# An antibody Fv against a Marinomonas STAS domain

The surface covered by this antibody Fv, on a STAS domain-containing protein from Marinomonas, is mostly helical. A hydrophobic patch lies beside a row of acidic side chains, with a strand and an arginine-bearing loop to one side. All structures and binding outcomes here are computed, and none comes from an experiment.

Target sequence: MEKSMSEMCHWKAPTTLTIYEVSELPDVLSDIATRGDAWSMDLADLSEIDSCGCQLLMLIRHAATLSAKSLEFINVDTALRQQLSLFGADTIFESALPQAESPKQMTI

Starting design: VH: EVQLVESGGGLVKPGGSLKLSCAASGFTFSDHTMSWVRQSPEKRLEWVAEVSADGSNKYYPDTLTGRFTISRDNAKNTLYLEMTSLRSEDTAMYYCASNRSRHNYWGQGTLVTVSA VL: DIVMTQSPSSLAVSVGEKVTMSCRSSQSLYFFLFDIDLLAWFQQKPGQSPKMLIYWATNRHSGVPDRFTGSGSGTDFTLTISSVQAEDLAVYYCKQKYGNPTFGGGTKLEIK

Structure prediction before any mutation:
Amino acid sequence: MEKSMSEMCHWKAPTTLTIYEVSELPDVLSDIATRGDAWSMDLADLSEIDSCGCQLLMLIRHAATLSAKSLEFINVDTALRQQLSLFGADTIFESALPQAESPKQMTI
Amino acid sequence: EVQLVESGGGLVKPGGSLKLSCAASGFTFSDHTMSWVRQSPEKRLEWVAEVSADGSNKYYPDTLTGRFTISRDNAKNTLYLEMTSLRSEDTAMYYCASNRSRHNYWGQGTLVTVSA
Amino acid sequence: DIVMTQSPSSLAVSVGEKVTMSCRSSQSLYFFLFDIDLLAWFQQKPGQSPKMLIYWATNRHSGVPDRFTGSGSGTDFTLTISSVQAEDLAVYYCKQKYGNPTFGGGTKLEIK
């Protein structure tokens, strides 16, 4: 049975996502993450990211999976994909994985 | 100096409409989720609307959905609340506020009185 | 909606006394992504708009004196004023933002 995606929440990443920007994000991301069934995360403006920013994006992907929410990263250019690959974070773009036996889901 | 200045309040009859404005200065308005919060004569605080920094997400309590519309114009650094089908229980001081914790700002409020 | 319950509804104390007030939520306010509780405390002095004192349950907002301390987690939260000053005359509200925000009914603090 396909679940409705009628409550999509949007976030647009800043130009720089590093240790300095991450400290300001809990309010913005909590507004989105505690509402809706789907997250759309727009990376069009993001041009500079460090390992802290990459870890955040990976945690967001993980949180969506554990809470059974759909997640889409959009407007990801080639240069950003290459930066993410250098940190091992390019897995955030993978589609939802089918599972034959699911572990117990965590509620957020 | 950060300022949020609400305007557009006043006396209106039940069933009427008002549009509130909030002029922002002294901070980067387009970086802030903004909200409207009202305070009843009994001093209860109630959140009534929220809009994300770029305007893409809008939220309302179920009891106000369809009657209140939040909007923003980032080029003018202005937040709006359009209220329709007003009732006596909508009588309150209406505050414009940023929703960010580390940069939390409130205006002084504009009074809306709904009375026959 | 998450119901926020504050107690006591009012109290009166002398300057220099310690004050505690409580706030309980009907659901956990824990946000695991950042390991924070989405609870804030606000002070509203007579004739003024609310002012944030505490965010994420325990962090003081800029300019807030050290005598104000937020504590607790999950569903039970406390605001403590270690040595009350005359200017602390206000109503204190807790607010959650785990989803659509809701406020507690307030605790009125009077100075004898």
């Amino acid at each position: 049975m396909e679940k409705s995606m009628s409550e999509m929440c949007h976030w647009k990443a800043p130009t720089t996502l590093t240790i300095y920007e991450v400290s300001e994000l809990p309010d913005v991301l909590s507004d989105i993450a505690t509402r809706g069934d789907a997250w759309s995360m727009d990376l069009a403006d993001l041009s500079e990211i460090d390992s802290c920013g990459c870890q955040l994006l990976m945690l967001i992907r993980h949180a969506a999976t554990l809470s059974a929410k759909s997640l889409e990263f959009i407007n990801v250019d080639t240069a950003l994909r290459q930066q993410l690959s250098l940190f091992g974070a390019d897995t955030i773009f993978e589609s939802a994985l089918p599972q034959a036996e699911s572990p117990k889901q965590m509620t957020i | 100096e950060v300022q949020l200045v609400e305007s557009g309040g006043g006396l209106v009859k039940p069933g009427g409409s008002l549009k509130l404005s909030c002029a922002a200065s002294g901070f980067t308005f387009s970086d802030h989720t903004m909200s409207w919060v009202r305070q009843s004569p009994e001093k209860r605080l109630e959140w009534v609307a929220e809009v994300s920094a770029d305007g893409s997400n809008k939220y309302y309590p179920d009891t106000l959905t369809g009657r209140f519309t939040i909007s923003r114009d980032n080029a003018k650094n202005t937040l709006y609340l359009e209220m329709t089908s007003l009732r006596s229980e909508d009588t309150a001081m209406y505050y414009c506020a940023s929703n960010r914790s580390r940069h939390n700002y409130w205006g002084q409020g504009t009074l809306v009185t709904v009375s026959a | 909606d998450i119901v926020m319950t504050q107690s006591p509804s009012s109290l009166a104390v002398s300057v220099g006394e310690k004050v505690t007030m409580s706030c309980r939520s009907s659901q956990s306010l824990y946000f695991f992504l950042f390991d924070i509780d989405l609870l804030a405390w606000f002070q509203q002095k007579p004739g003024q708009s609310p002012k944030m004192l505490i965010y994420w349950a325990t962090n003081r907002h800029s300019g807030v004196p050290d005598r104000f301390t937020g504590s607790g987690s999950g569903t039970d939260f406390t605001l403590t004023i270690s040595s009350v000053q005359a200017e602390d005359l206000a109503v204190y509200y807790c607010k959650q933002k785990y989803g659509n925000p809701t406020f507690g009914g307030g605790t009125k603090l009077e100075i004898k």

Antibody residues are marked HC (heavy chain) or LC (light chain) and numbered sequentially along each chain. Residues without a chain label belong to the target. Each variant is made from, and compared with, the template: the best design so far.

## CDR-L1 and the target's helices

LC F32→P is predicted to bind more weakly. The phenylalanine rests against A63, whereas proline finds no lasting partner. LC I36 gains contact with P26, but LC L33 loses L59 and I60, and LC F34 loses L56. Proline restricts the backbone, so it may shift the loop and pull these neighbors off the hydrophobic patch.

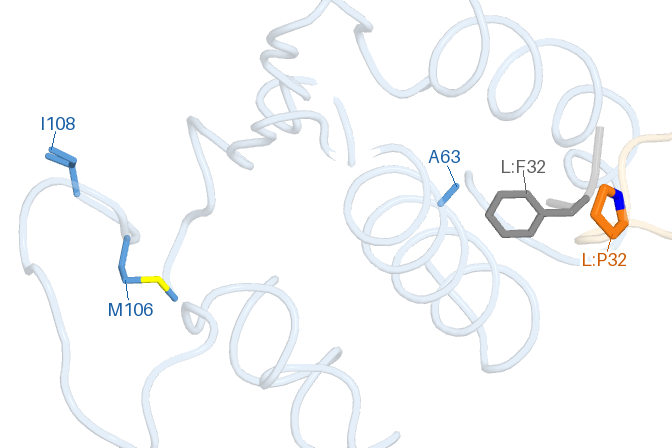
LC F32→P near A63, M106 and I108, with the old side chain in gray, the new one in orange and target residues in blue. The close-ups each come from a single predicted structure, whose polar contacts are dashed; a bond that most other predictions lack is treated as absent in the text.

With LC F32→V, predicted affinity is about the same. Valine also gives up A63, but the neighboring contacts survive. This suggests that proline's cost came from disturbing the loop, and that the A63 contact itself matters little. The template keeps LC F32.

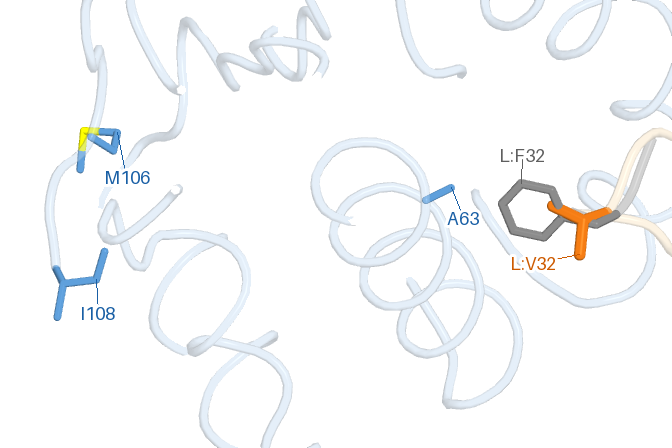
LC F32→V with target residues A63, M106 and I108.

## The heavy-chain loops

HC S101→D performs on a par with the template in silico. This CDR-H3 serine hydrogen-bonds to D27 through both backbone and side chain. Aspartate keeps only the backbone bond and brings a negative charge close to D27. New contacts, HC R102 against D27 and a hydrogen bond from LC K97 to S30, may offset the repulsion. The serine stays.

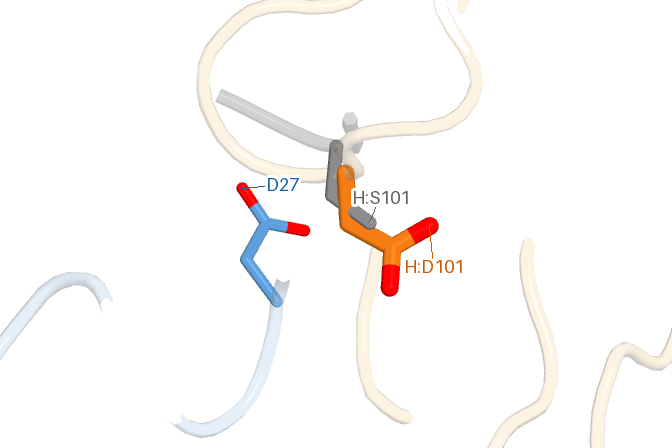
HC S101→D beside target residue D27.

HC S56→K, in CDR-H2, leaves predicted binding essentially unchanged. Serine only grazes H10 on the target's strand, while the longer lysine lies against it. Elsewhere, LC L33 loses I60. The exchange brings no net benefit and is not carried forward.

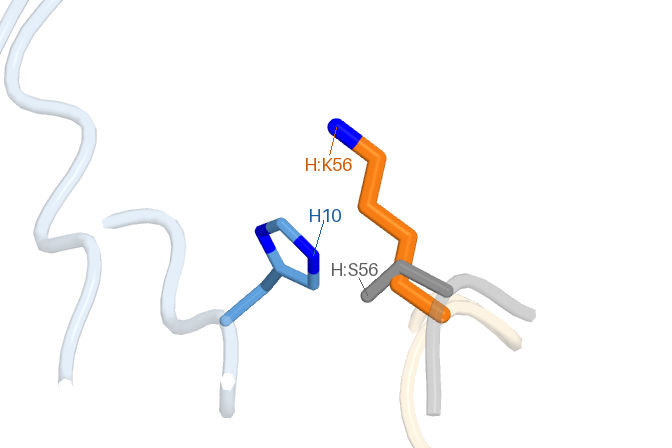
HC S56→K beside target residue H10.

HC Y59→D is predicted to destabilize the complex. The CDR-H2 tyrosine leans against R35. Aspartate forms a salt bridge with that arginine but also approaches the like-charged E7. The salt bridge from HC R100 to E24 and the hydrogen bond from LC N100 to R35 both disappear. One new ion pair apparently cannot repay the loss of an aromatic surface and these polar links.

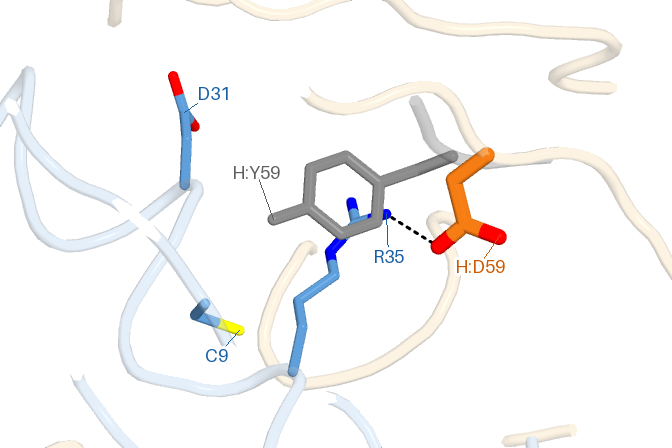
HC Y59→D with target residues C9, D31 and R35.

For HC N57→V, predicted affinity is lower. This CDR-H2 asparagine touches C9 and hydrogen-bonds to the backbone of H10. Valine makes no stable target contact, and although HC E50 no longer sits close to the like-charged D31, that does not rescue the variant. A branched, nonpolar side chain may be a poor match for exposed strand backbone.

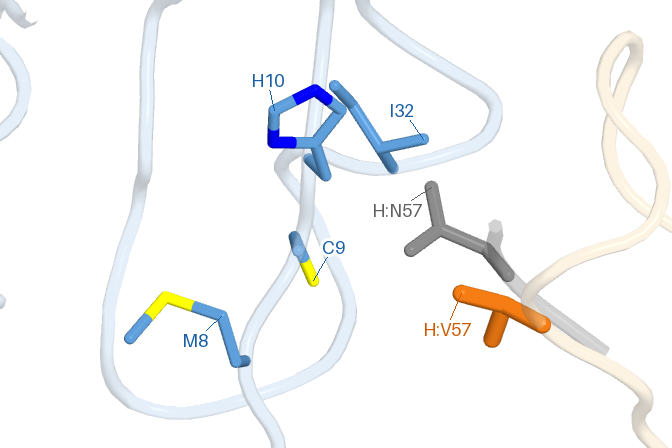
HC N57→V near target residues M8, C9, H10 and I32.

## The light-chain loops and the target's strand

LC F32→E makes no appreciable difference to predicted affinity. Glutamate drops the A63 contact without finding another, and LC L33 loses I60. With both valine and a charged residue tolerated, this position seems to ask little of its side chain. The template is unchanged.

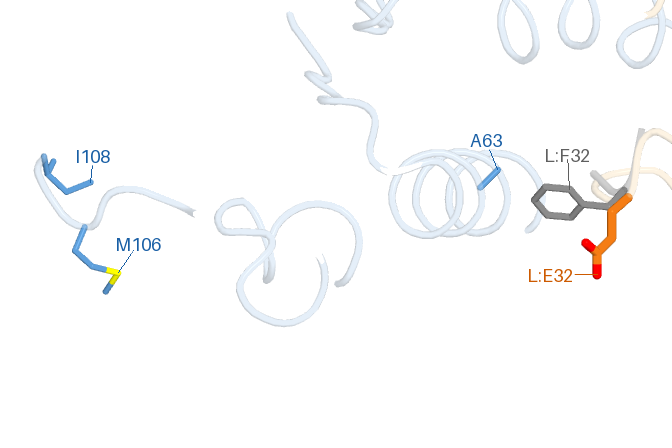
LC F32→E with target residues A63, M106 and I108.

LC Y98→R, in CDR-L3, matches the template in silico. Tyrosine lies against T34, whereas arginine hydrogen-bonds to the backbone of I108, the target's last residue, which LC F31 now touches too. Chain ends are often mobile, so these contacts may be worth little. The tyrosine is retained.

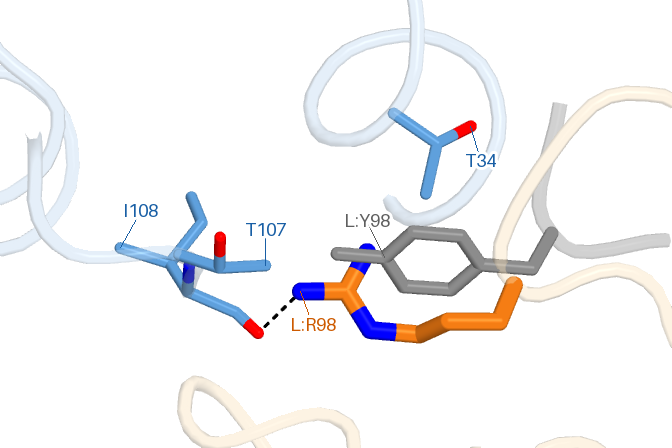
LC Y98→R with target residues T34, T107 and I108.

LC F34→D underperforms in silico. The CDR-L1 phenylalanine nestles among L25, P26, L29 and L56. With aspartate, the complex cannot be modelled reliably, so no new contacts can be described. The likely problem is putting a small, charged group where a ring covered nonpolar surface.

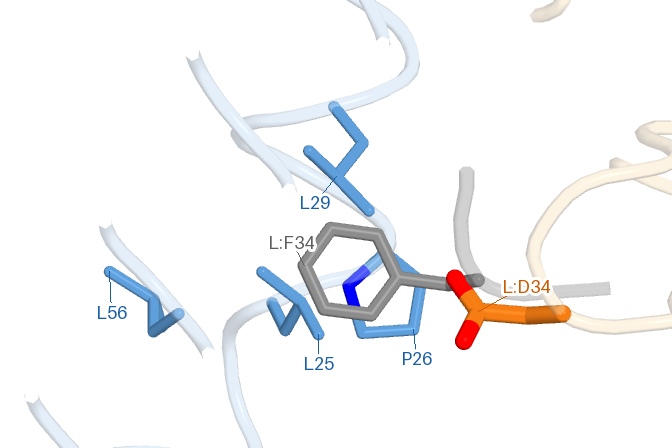
LC F34→D with target residues L25, P26, L29 and L56.

HC N57→D is predicted to bind about as tightly as the template, which keeps its asparagine. Aspartate loses the C9 contact and the backbone hydrogen bond, and only brushes H10. Valine lost those interactions too, so the contacts alone do not explain the different outcomes. Aspartate's polarity and asparagine-like shape may suit the site better.

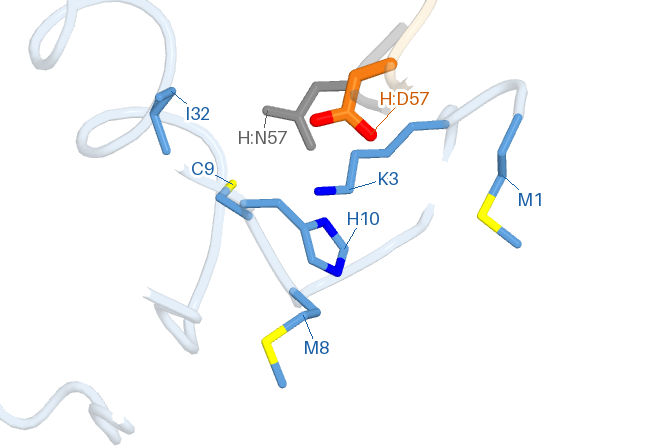
HC N57→D near target residues M8, C9, H10 and I32.

## CDR-L1 and the hydrophobic patch

LC F34→Y is predicted to bind more tightly. Tyrosine preserves the ring's contacts with L25, P26, L29 and L56, reaches V22 as well, and hydrogen-bonds to the V22 backbone. The site appears to suit an aromatic ring with a polar tip, which covers the hydrophobic residues while satisfying a backbone group at their edge. This variant becomes the template.

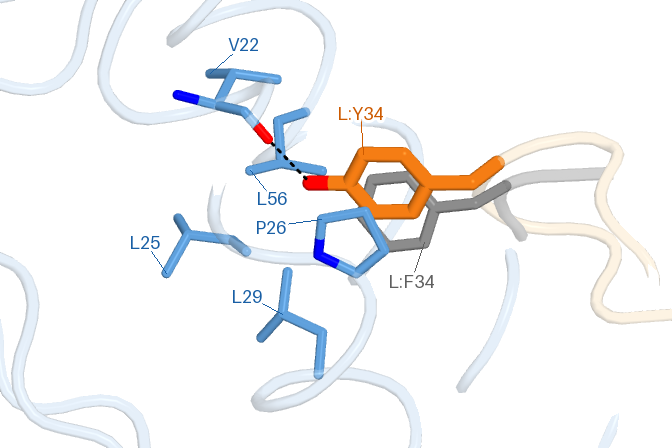
LC F34→Y with target residues V22, L25, P26, L29 and L56.

LC L33→I outperforms that new template in silico. With LC Y34 beside it, the leucine touches L29, L56, L59 and I60. Isoleucine keeps L59 and I60 but trades the other two for A63. The contacts do not make the gain obvious, though branching closer to the backbone may fit this helix better or steady the loop. The template now carries both LC I33 and LC Y34.

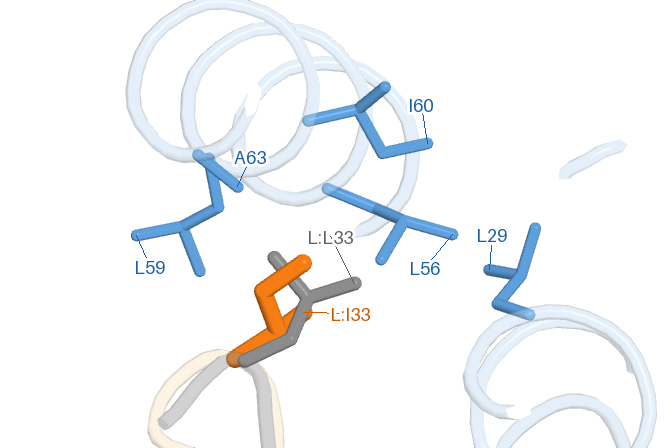
LC L33→I with target residues L29, L56, L59, I60 and A63.

Predicted affinity is much lower for LC L38→F. Leucine touches only S30, and the larger ring extends to P26 and D27. LC I36 gains P26, and the backbone hydrogen bond to T34 passes from LC G99 to LC Y98. Meanwhile LC F31 loses T34 and LC I33 loses I60. The ring may act as a wedge, adding local contact while unseating the surrounding loops.

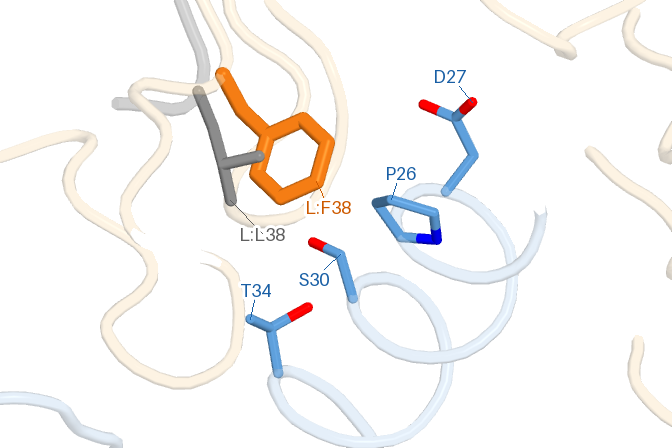
LC L38→F with target residues P26, D27, S30 and T34.

LC Y34→M is predicted to destabilize the complex substantially. Methionine reaches V22 and P26 but gives up L25, L29, L56 and the hydrogen bond to V22. Across the interface, HC N57 loses C9. Hydrophobicity alone seems insufficient here, since a flexible chain does not reproduce the ring's broad fit. The tyrosine stays.

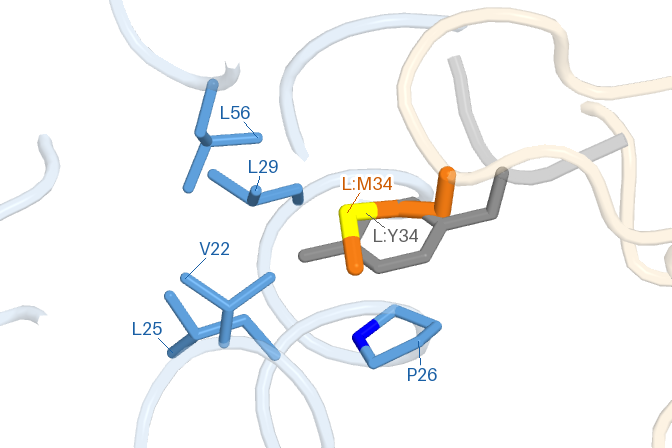
LC Y34→M with target residues V22, L25, P26, L29 and L56.

LC F31→S is predicted to bind far more weakly. In the template, the phenylalanine spans L29, S30, A33 and T34 along one helix. The serine variant yields no trustworthy binding arrangement, so its contacts are unknown. Serine is probably too small and polar to replace the ring as an anchor.

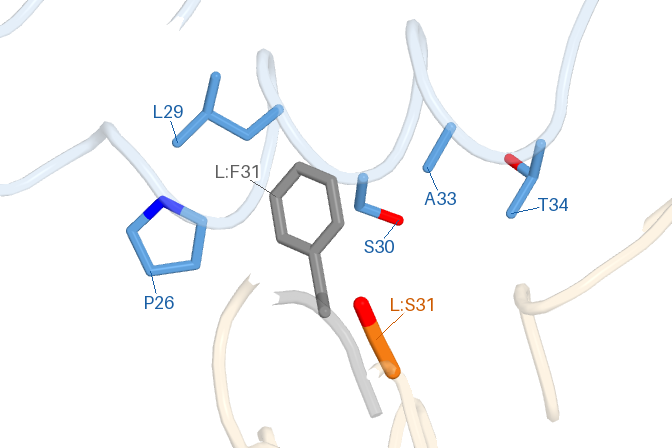
LC F31→S with target residues P26, L29, S30, A33 and T34.

## CDR-H2 between strand and loop

HC Y59→W is predicted to stabilize the complex. In the current template, the tyrosine contacts C9 and R35. Tryptophan keeps both and adds D31, while HC T33 in CDR-H1 gains a hydrogen bond to D31. Together with the aspartate result, this suggests that a broad aromatic face suits this spot better than a charge complementary to R35. The mutation is kept.

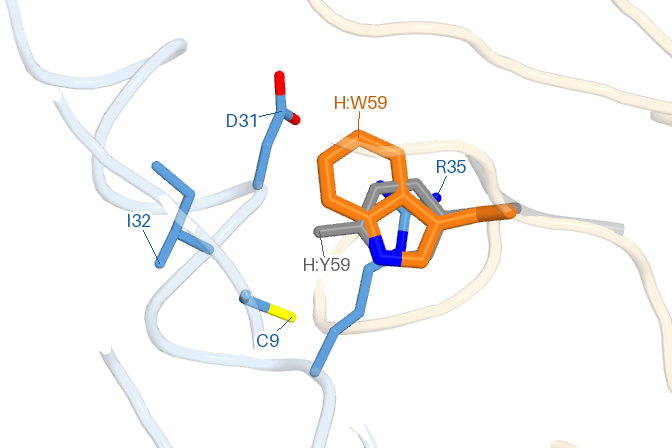
HC Y59→W with target residues C9, D31, I32 and R35.

## What the target wants from a binder

The best design combines LC F34→Y, LC L33→I and HC Y59→W. It far outperforms the starting design in silico, and its interface is modelled with confidence.

Final design: VH: EVQLVESGGGLVKPGGSLKLSCAASGFTFSDHTMSWVRQSPEKRLEWVAEVSADGSNKWYPDTLTGRFTISRDNAKNTLYLEMTSLRSEDTAMYYCASNRSRHNYWGQGTLVTVSA VL: DIVMTQSPSSLAVSVGEKVTMSCRSSQSLYFFIYDIDLLAWFQQKPGQSPKMLIYWATNRHSGVPDRFTGSGSGTDFTLTISSVQAEDLAVYYCKQKYGNPTFGGGTKLEIK

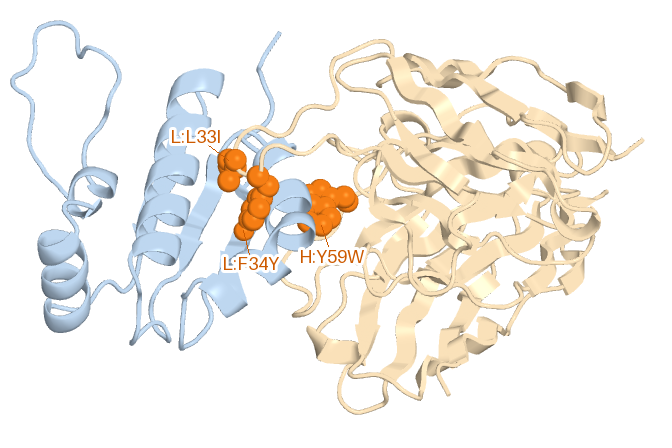
The final complex, with the target in pale blue, the binder in pale orange and side chains that differ from the start as orange spheres.

On the hydrophobic patch, the predictions favor an aromatic ring at LC 34, best of those tried a tyrosine that can hydrogen-bond to the V22 backbone. They also favor isoleucine at LC 33 against L59, I60 and A63, and keeping phenylalanine at LC 31 along the helix from L29 to T34. On the heavy-chain side, they favor tryptophan at HC 59 against C9, D31 and R35, and a small polar residue at HC 57 beside the strand.

Polar contacts complete the modelled interface. HC R100 and HC R102 pair with E24, LC K97 with D27, and HC E50 with R35, although none of these was itself mutated. LC 32, LC 98, HC 56 and HC 101 each tolerate some substitution, with no predicted gain.

The predictions argue against proline at LC 32, a bulky ring at LC 38, valine at HC 57, and replacing the aromatics at LC 31, LC 34 or HC 59 with small polar or flexible side chains. Here a new contact is most promising when it leaves the neighboring loops seated.